# Changing a nanobody against the mRNA interferase YafQ

The starting design was a 126-residue nanobody modelled against YafQ, a bacterial toxin that cleaves mRNA.

Target sequence: MELKLSGQFKKDLKRYKHNREKLRDLKRILTCLQATGAVPLAYNPHKLTGEYEGCLECHIQSDFLLIWYDKQKPVIKLLRLGTHSELFKKY

Starting nanobody: QVQLVESGGGLVQPGGSLRLSCAASGFTSVIDSLYAIGWFRQAPGQGLEAVAAISWDGDYTYYADSVKGRFTISRDNSKNTLYLQMNSLRAEDTAVYYCAAAWIGFSGSASDVDYWGQGTLVTVSS

Structure prediction before any mutation:
């Protein structure tokens, strides 16, 4: 699979540049996604509705989320990275 | 299978200059292109000290306070090579210099380094 990073994903990623534990977990997941086109079931991958209809989400950690789009395989587009409040809506 | 190979160390007089190089290889995917690269050093009898680093996209650089204004880090992506220009060298800069890679960001802690080079000795002496 070929991973492509959206502009927003790159911005999201820079916010976490000093969080080594989150980055190690993210790298493991991205490596699996590139190699197999799928995320390990332990990270609870699932389809999204609403704003991100047609996209997939997983929980890298309990409140650390990855959103990607895989409908153009072998290209997988990484869209968003962050907490639930960062990605969906602030109150 | 990332490899980092340092070169350019040697003996130099105080006030002199030296340019270190780090050739990086084994970066085969877009995930691997996200490595920040930098230098640590270890003086005799001391622990590892972060010296300088540059982010994967080149937009962020870090310098230890002890080297600011004297050392310049740069990156040549066409050659996959990192450079450290060391000017106004002092005796306290004497150390083994290690090229290091950390995914996404460089925090200054040796425990965050994913890949190390073999080291190159810099001696600053009269």
């Amino acid at each position: 699979m070929e991973l492509k990073l959206s502009g927003q994903f790159k911005k999201d990623l820079k916010r976490y540049k000093h969080n080594r534990e989150k980055l190690r977990d993210l790298k493991r997941i991205l490596t699996c996604l590139q190699a197999t086109g799928a995320v390990p079931l332990a990270y609870n991958p699932h389809k999204l509705t609403g704003e991100y209809e047609g996209c997939l989400e997983c929980h890298i950690q309990s409140d650390f989320l990855l959103i990607w789009y895989d409908k153009q395989k072998p290209v997988i587009k990484l869209l968003r990275l962050g907490t639930h409040s960062e990605l969906f809506k602030k109150y | 299978q990332v490899q980092l190979v340092e070169s350019g160390g040697g003996l130099v007089q105080p006030g002199g200059s030296l340019r270190l190089s780090c050739a990086a290889s084994g970066f085969t995917s877009v995930i691997d292109s996200l490595y920040a690269i930098g230098w640590f050093r270890q003086a005799p009898g001391q622990g590892l000290e972060a010296v300088a680093a540059i982010s994967w996209d080149g937009d962020y650089t870090y310098y230890a306070d002890s080297v600011k204004g004297r050392f310049t880090i740069s990156r040549d992506n066409s050659k996959n090579t990192l450079y450290l220009q060391m000017n106004s060298l002092r005796a306290e800069d004497t150390a083994v210099y290690y090229c290091a890679a950390a995914w996404i960001g460089f925090s200054g802690s040796a425990s965050d380094v994913d890949y190390w080079g073999q080291g190159t000795l810099v001696t600053v002496s009269s």

All structures and changes in binding were computed, with nothing measured in the lab. Residues are numbered sequentially along each chain, without an antibody numbering scheme.

In the binder's CDR1, Val30, Ile31 and Leu34 covered target Leu3 and Leu5, while Tyr35 hydrogen-bonded to target Lys27. In CDR2, Trp56 lay against target Lys10, and Asp57 and Asp59 formed salt bridges with target Lys14. In CDR3, Trp103 and Ile104 rested on a leucine-rich, largely helical surface, while Gly105, Asp112 and Asp114 gathered around target Arg20. This design was the first running best.

## Ile104→Asp

Compared with the running best, the binder carrying Ile104→Asp showed a large loss of predicted affinity. Isoleucine had lain against target Leu13, Lys17 and Leu23, and the variant could not be placed reliably. Burying a carboxylate between leucines was probably costly, even with a lysine nearby.

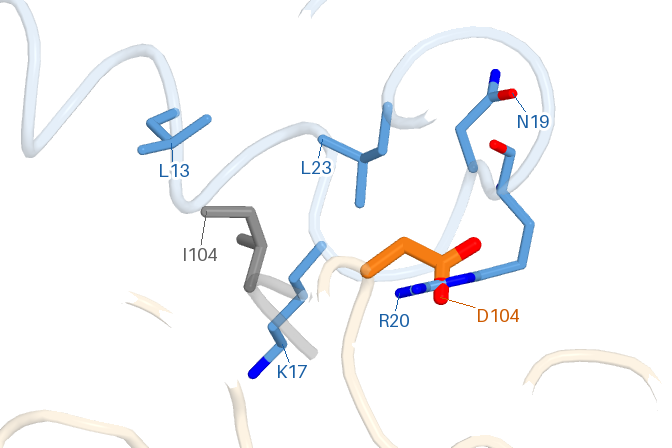
Ile104→Asp overlaid on the earlier pose near target Leu13, Lys17 and Leu23, with the old side chain gray, the new one orange and target residues blue. Here and below, any dashes link polar atoms that lie close in one sampled model; the text goes by what most predictions agree on, which may be fewer bonds.

## Tyr35→Glu/Phe106→Arg

With Tyr35→Glu/Phe106→Arg, the binder was predicted to hold the target far less firmly. Tyr35 had bonded to target Lys27, whereas Phe106 had only grazed target His18. No dependable pose emerged. Either losing the tyrosine or adding positive charge near a basic surface could have been responsible.

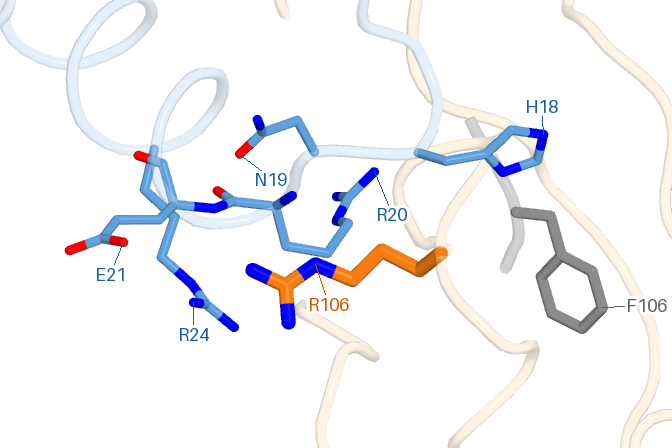
Phe106→Arg overlaid on the earlier pose near target His18, Arg20 and Arg24.

## Ile104→Trp/Gly105→Asp

The binder received Ile104→Trp/Gly105→Asp, and the computed outcome was a steep decline. Ile104 had fitted against target Leu13 and Leu23, and the Gly105 backbone had hydrogen-bonded to target Arg20. The variant's placement was uncertain. Tryptophan may have been too bulky, or the loop may have needed glycine's freedom.

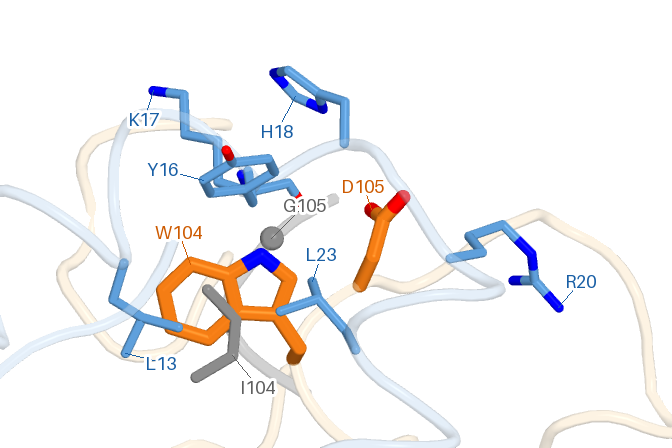
Ile104→Trp/Gly105→Asp with target Leu13, Lys17, Arg20 and Leu23.

## Tyr35→Trp/Trp56→Val

The modelled interface after Tyr35→Trp/Trp56→Val was plausibly much less stable. The original aromatics had met target Lys27 and Lys10, respectively, and their replacements gave no convincing arrangement. One change removed a hydroxyl and the other a broad packing face, but their effects could not be separated.

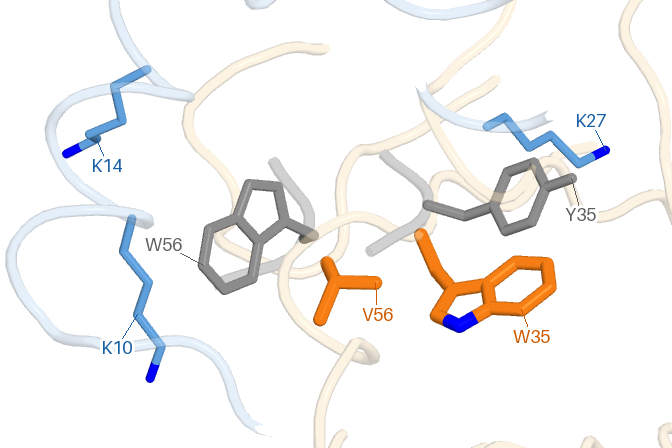
Tyr35→Trp/Trp56→Val with target Lys10, Lys14 and Lys27.

## Ala102→Pro

Relative to the running best, the binder carrying Ala102→Pro gained predicted affinity. Neither residue touched the target consistently, so contacts did not explain the gain. Proline restricts the backbone and may have steadied CDR3 beside Trp103. The change was carried forward.

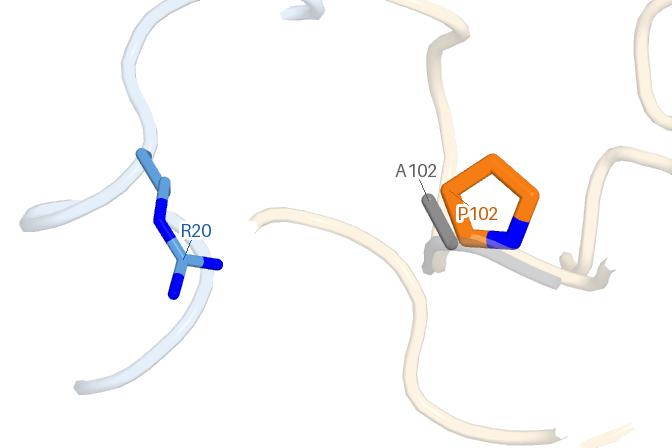
Ala102→Pro with target Arg20.

## Tyr35→Trp/Trp103→Gln

With Tyr35→Trp/Trp103→Gln, the binder's predicted hold was far weaker. Trp103 had covered target Leu23, Leu26, Lys27 and Leu30, whereas glutamine made no lasting contact. The new Trp35 leaned on the first three but lacked tyrosine's hydrogen bond, and binder Ile104 left target Leu13 and Lys17. A tryptophan in CDR1 apparently could not stand in for the one in CDR3.

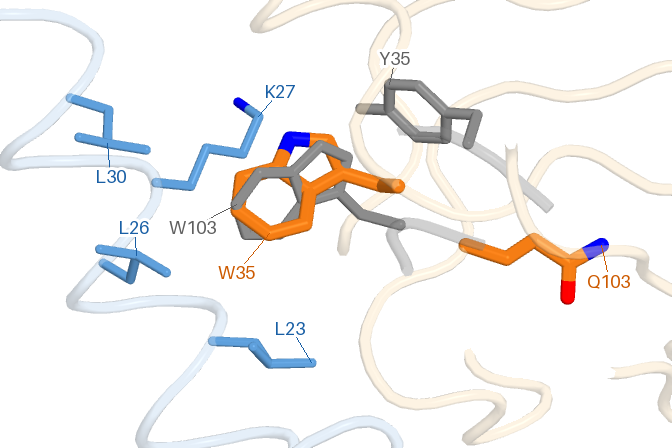
Tyr35→Trp/Trp103→Gln with target Leu23, Leu26, Lys27 and Leu30.

## Ile104→Val

The change Ile104→Val brought an improvement in predicted binding. Valine, one carbon smaller, kept isoleucine's contacts with target Leu13, Lys17 and Leu23. The unchanged partners left the cause unclear, though a compact nonpolar side chain may have fitted more easily. Val104 joined Pro102 in the running best.

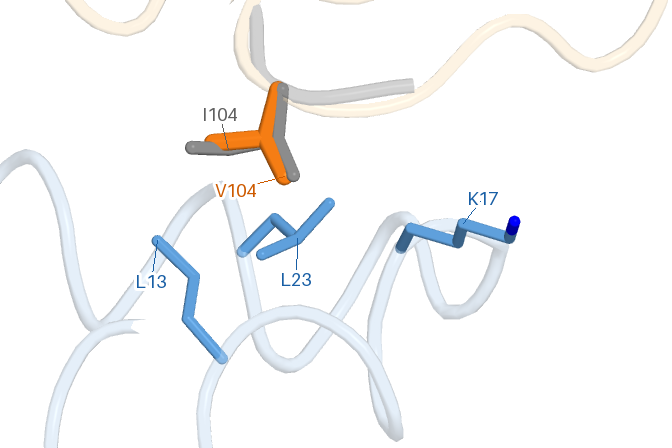
Ile104→Val with target Leu13, Lys17 and Leu23.

## Trp103→Tyr

After Trp103→Tyr, the interface was predicted to be much less stable. Tryptophan had spanned target Leu23, Leu26, Lys27 and Leu30, and tyrosine yielded no trustworthy pose. Its smaller ring and polar hydroxyl probably suited these leucines poorly.

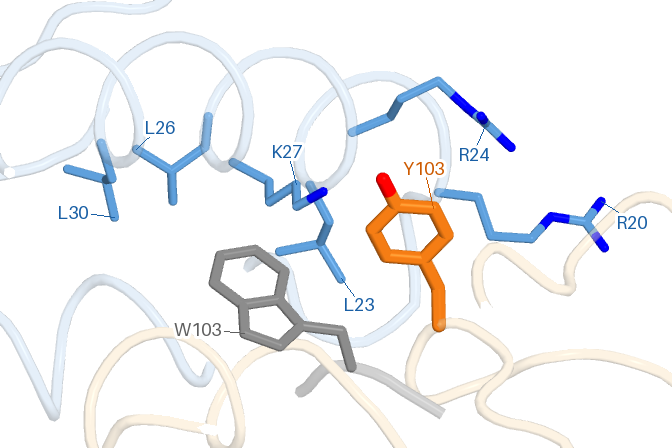
Trp103→Tyr with target Leu23, Leu26, Lys27 and Leu30.

## Ser111→Gly

Against the running best, the binder carrying Ser111→Gly showed a large drop in computed affinity. This CDR3 serine had hydrogen-bonded through its backbone to target Arg20, a contact glycine did not keep. The pose shifted, binder Tyr35 switched to bonding with the target backbone, and binder Asp57 lost its salt bridge to target Lys14. Glycine may have loosened the loop.

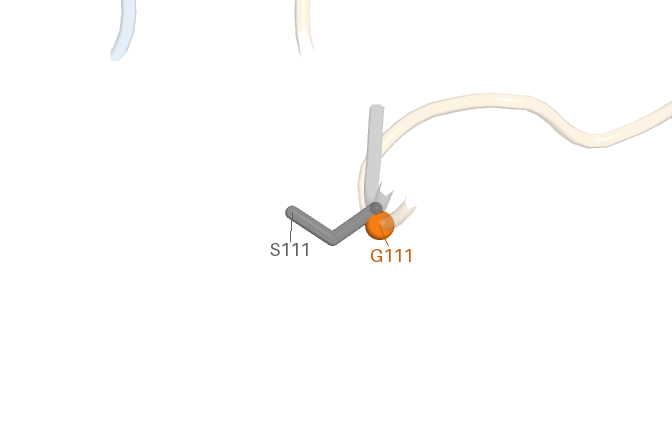
Ser111→Gly, with the old binder overlaid on the new pose and no target residue near enough to draw.

## Trp103→Glu

With Trp103→Glu, the binder was expected to grip the target far less firmly. The ring that had covered target Leu23, Leu26 and Leu30 was gone, and no clear binding mode remained. Any attraction to target Lys27 seemingly could not repay placing a charge on that greasy patch.

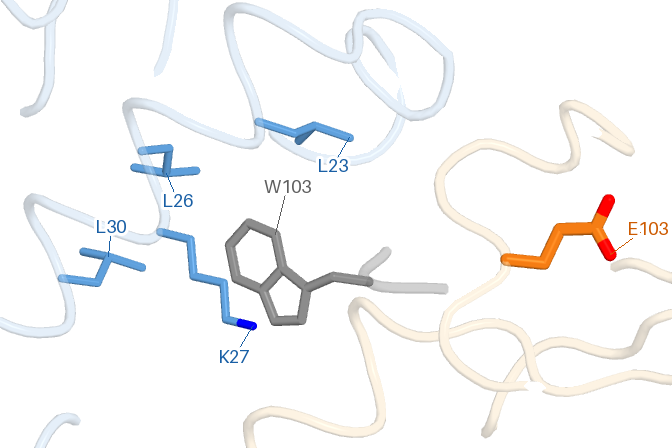
Trp103→Glu overlaid on the earlier pose near target Leu23, Leu26, Lys27 and Leu30.

## Tyr35→Asp

The change Tyr35→Asp led to a sharp decline in predicted binding. Tyrosine had hydrogen-bonded to target Lys27, while the aspartate variant had no well-defined position on the target. Aspartate can pair with lysine, but here it probably lacked tyrosine's reach and bulk.

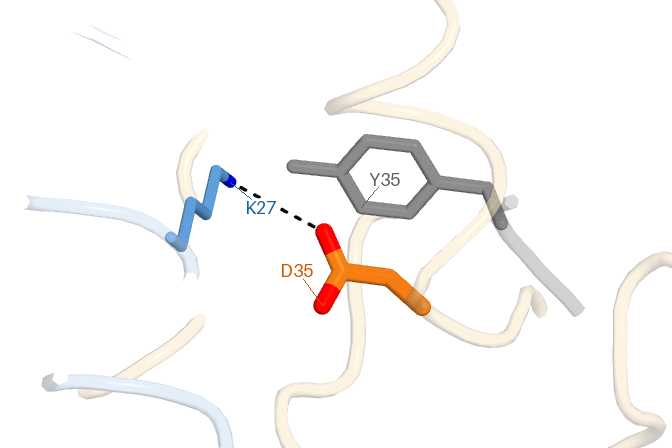
Tyr35→Asp with target Lys27.

## Thr61→Ile/Pro102→Glu

The modelled interface after Thr61→Ile/Pro102→Glu was plausibly more stable. Unlike proline, Glu102 lay against target Arg20 and formed a salt bridge with it. That arginine also gained a hydrogen bond from the binder's Trp103 backbone, while losing a salt bridge to binder Asp112. Position 61, in CDR2, made no persistent contact before or after. The contacts pointed to glutamate, although this pair alone could not assign credit. Both changes entered the running best.

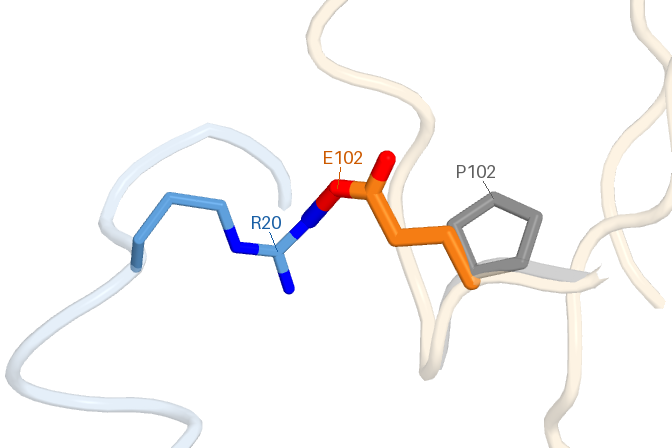
Pro102→Glu with target Arg20.

## Asp57→Asn

Compared with the running best, the binder carrying Asp57→Asn lost predicted affinity. Aspartate's salt bridge to target Lys14 dwindled to a glancing contact. Since the two side chains are nearly the same size, the charge was probably what mattered.

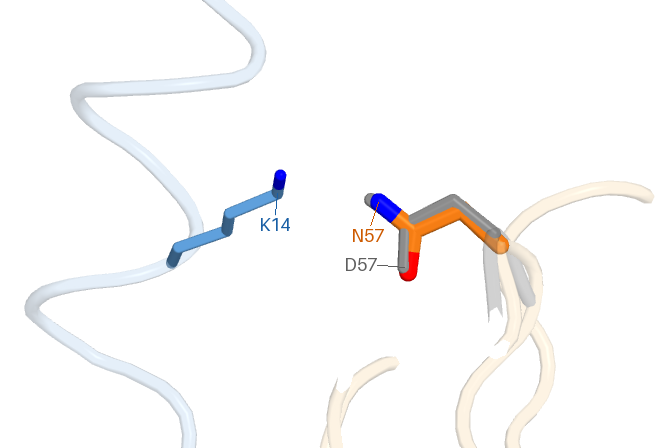
Asp57→Asn with target Lys14.

## Asp114→Glu

With Asp114→Glu, the binder was predicted to hold the target about as firmly. By now Asp114 paired with target Lys27 instead of Arg20, and glutamate preserved that salt bridge. The flexible lysine presumably accommodated the extra length. The running best kept aspartate.

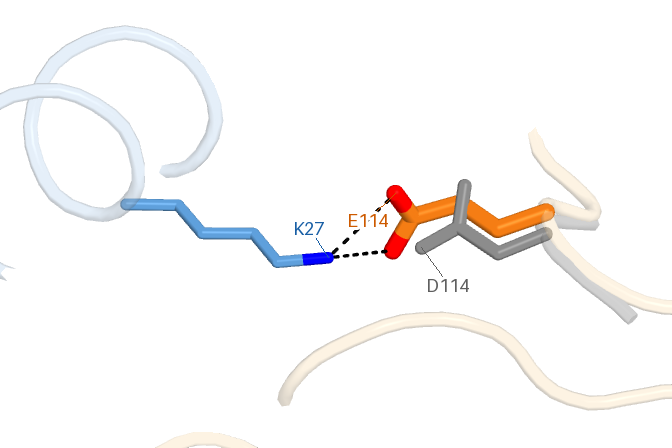
Asp114→Glu with target Lys27.

## Trp103→Phe

The binder received Trp103→Phe, and computed binding declined. Phenylalanine kept the backbone bond to target Arg20 and the contacts with Leu23, Leu26 and Lys27, but did not reach Leu30. Binder Ile31 and Tyr35 also lost touch with target Lys27. The setback was milder than those of tyrosine or glutamate in an earlier design, suggesting that both nonpolar character and size counted.

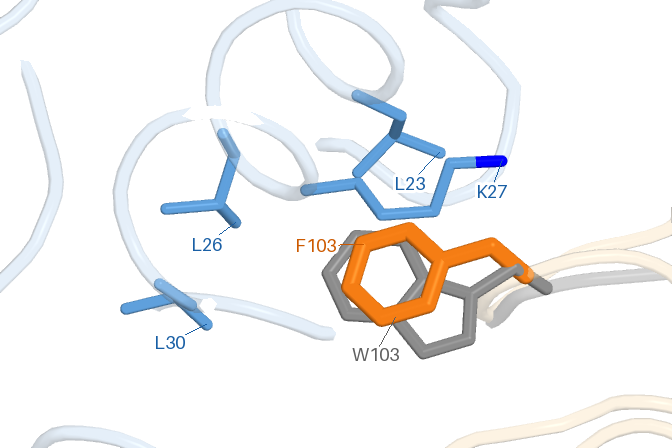
Trp103→Phe with target Leu23, Leu26, Lys27 and Leu30.

## Leu34→Asp

After Leu34→Asp, the modelled interface was plausibly far less stable. Leucine had nestled against target Leu5 and Leu13, and the variant found no reliable fit. As at binder position 104, a charge likely suited these nonpolar neighbors poorly.

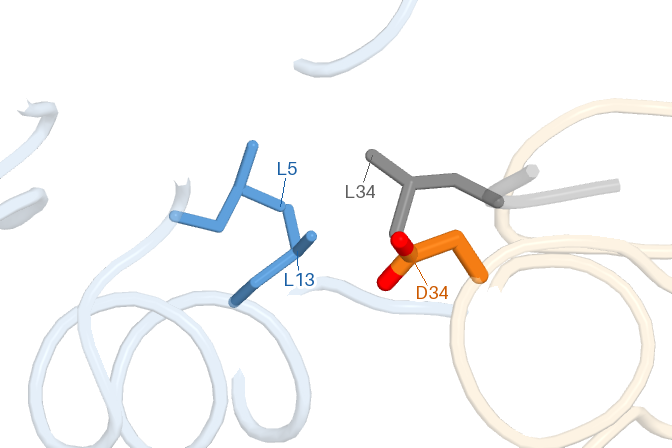
Leu34→Asp with target Leu5 and Leu13.

## Glu102→Ala

Relative to the running best, the binder carrying Glu102→Ala showed a large loss of predicted affinity. Alanine retained neither the packing nor the salt bridge with target Arg20. Because binder Ile61 stayed in place, this variant isolated the glutamate side chain and supported its role in the earlier gain.

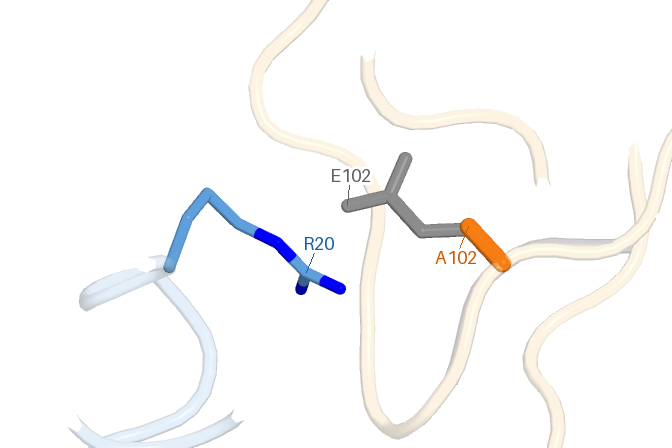
Glu102→Ala with target Arg20.

## The final design and what YafQ wanted

The overall best carried Thr61→Ile/Ala102→Glu/Ile104→Val. It was predicted to bind far better than the start, with a confidently modelled interface.

Final nanobody: QVQLVESGGGLVQPGGSLRLSCAASGFTSVIDSLYAIGWFRQAPGQGLEAVAAISWDGDYIYYADSVKGRFTISRDNSKNTLYLQMNSLRAEDTAVYYCAAEWVGFSGSASDVDYWGQGTLVTVSS

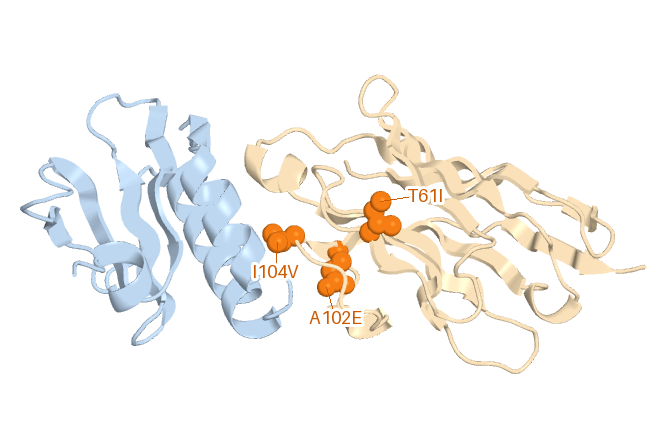
The final complex, with the target pale blue, the binder pale orange and side chains that differ from the start as orange spheres.

The predictions favored nonpolar side chains over the target's leucines. Binder position 103 did best with a tryptophan spanning target Leu23 to Leu30, position 104 with a compact valine, and position 34 with leucine against target Leu5 and Leu13.

Around that core, they favored acids facing the target's basic residues: Glu102 at Arg20, Asp57 at Lys14 alongside the untested Asp59, and either acid at position 114 for Lys27. They also favored keeping binder Tyr35 and Ser111, while the contribution of Ile61 remained unknown.

The changes to avoid were acids at binder positions 34, 35, 103 and 104, smaller rings at 103, glycine at 111, and removal of the charge at 57 or 102. Negative charge appeared to help only where it reached a lysine or arginine without displacing a nonpolar or aromatic contact.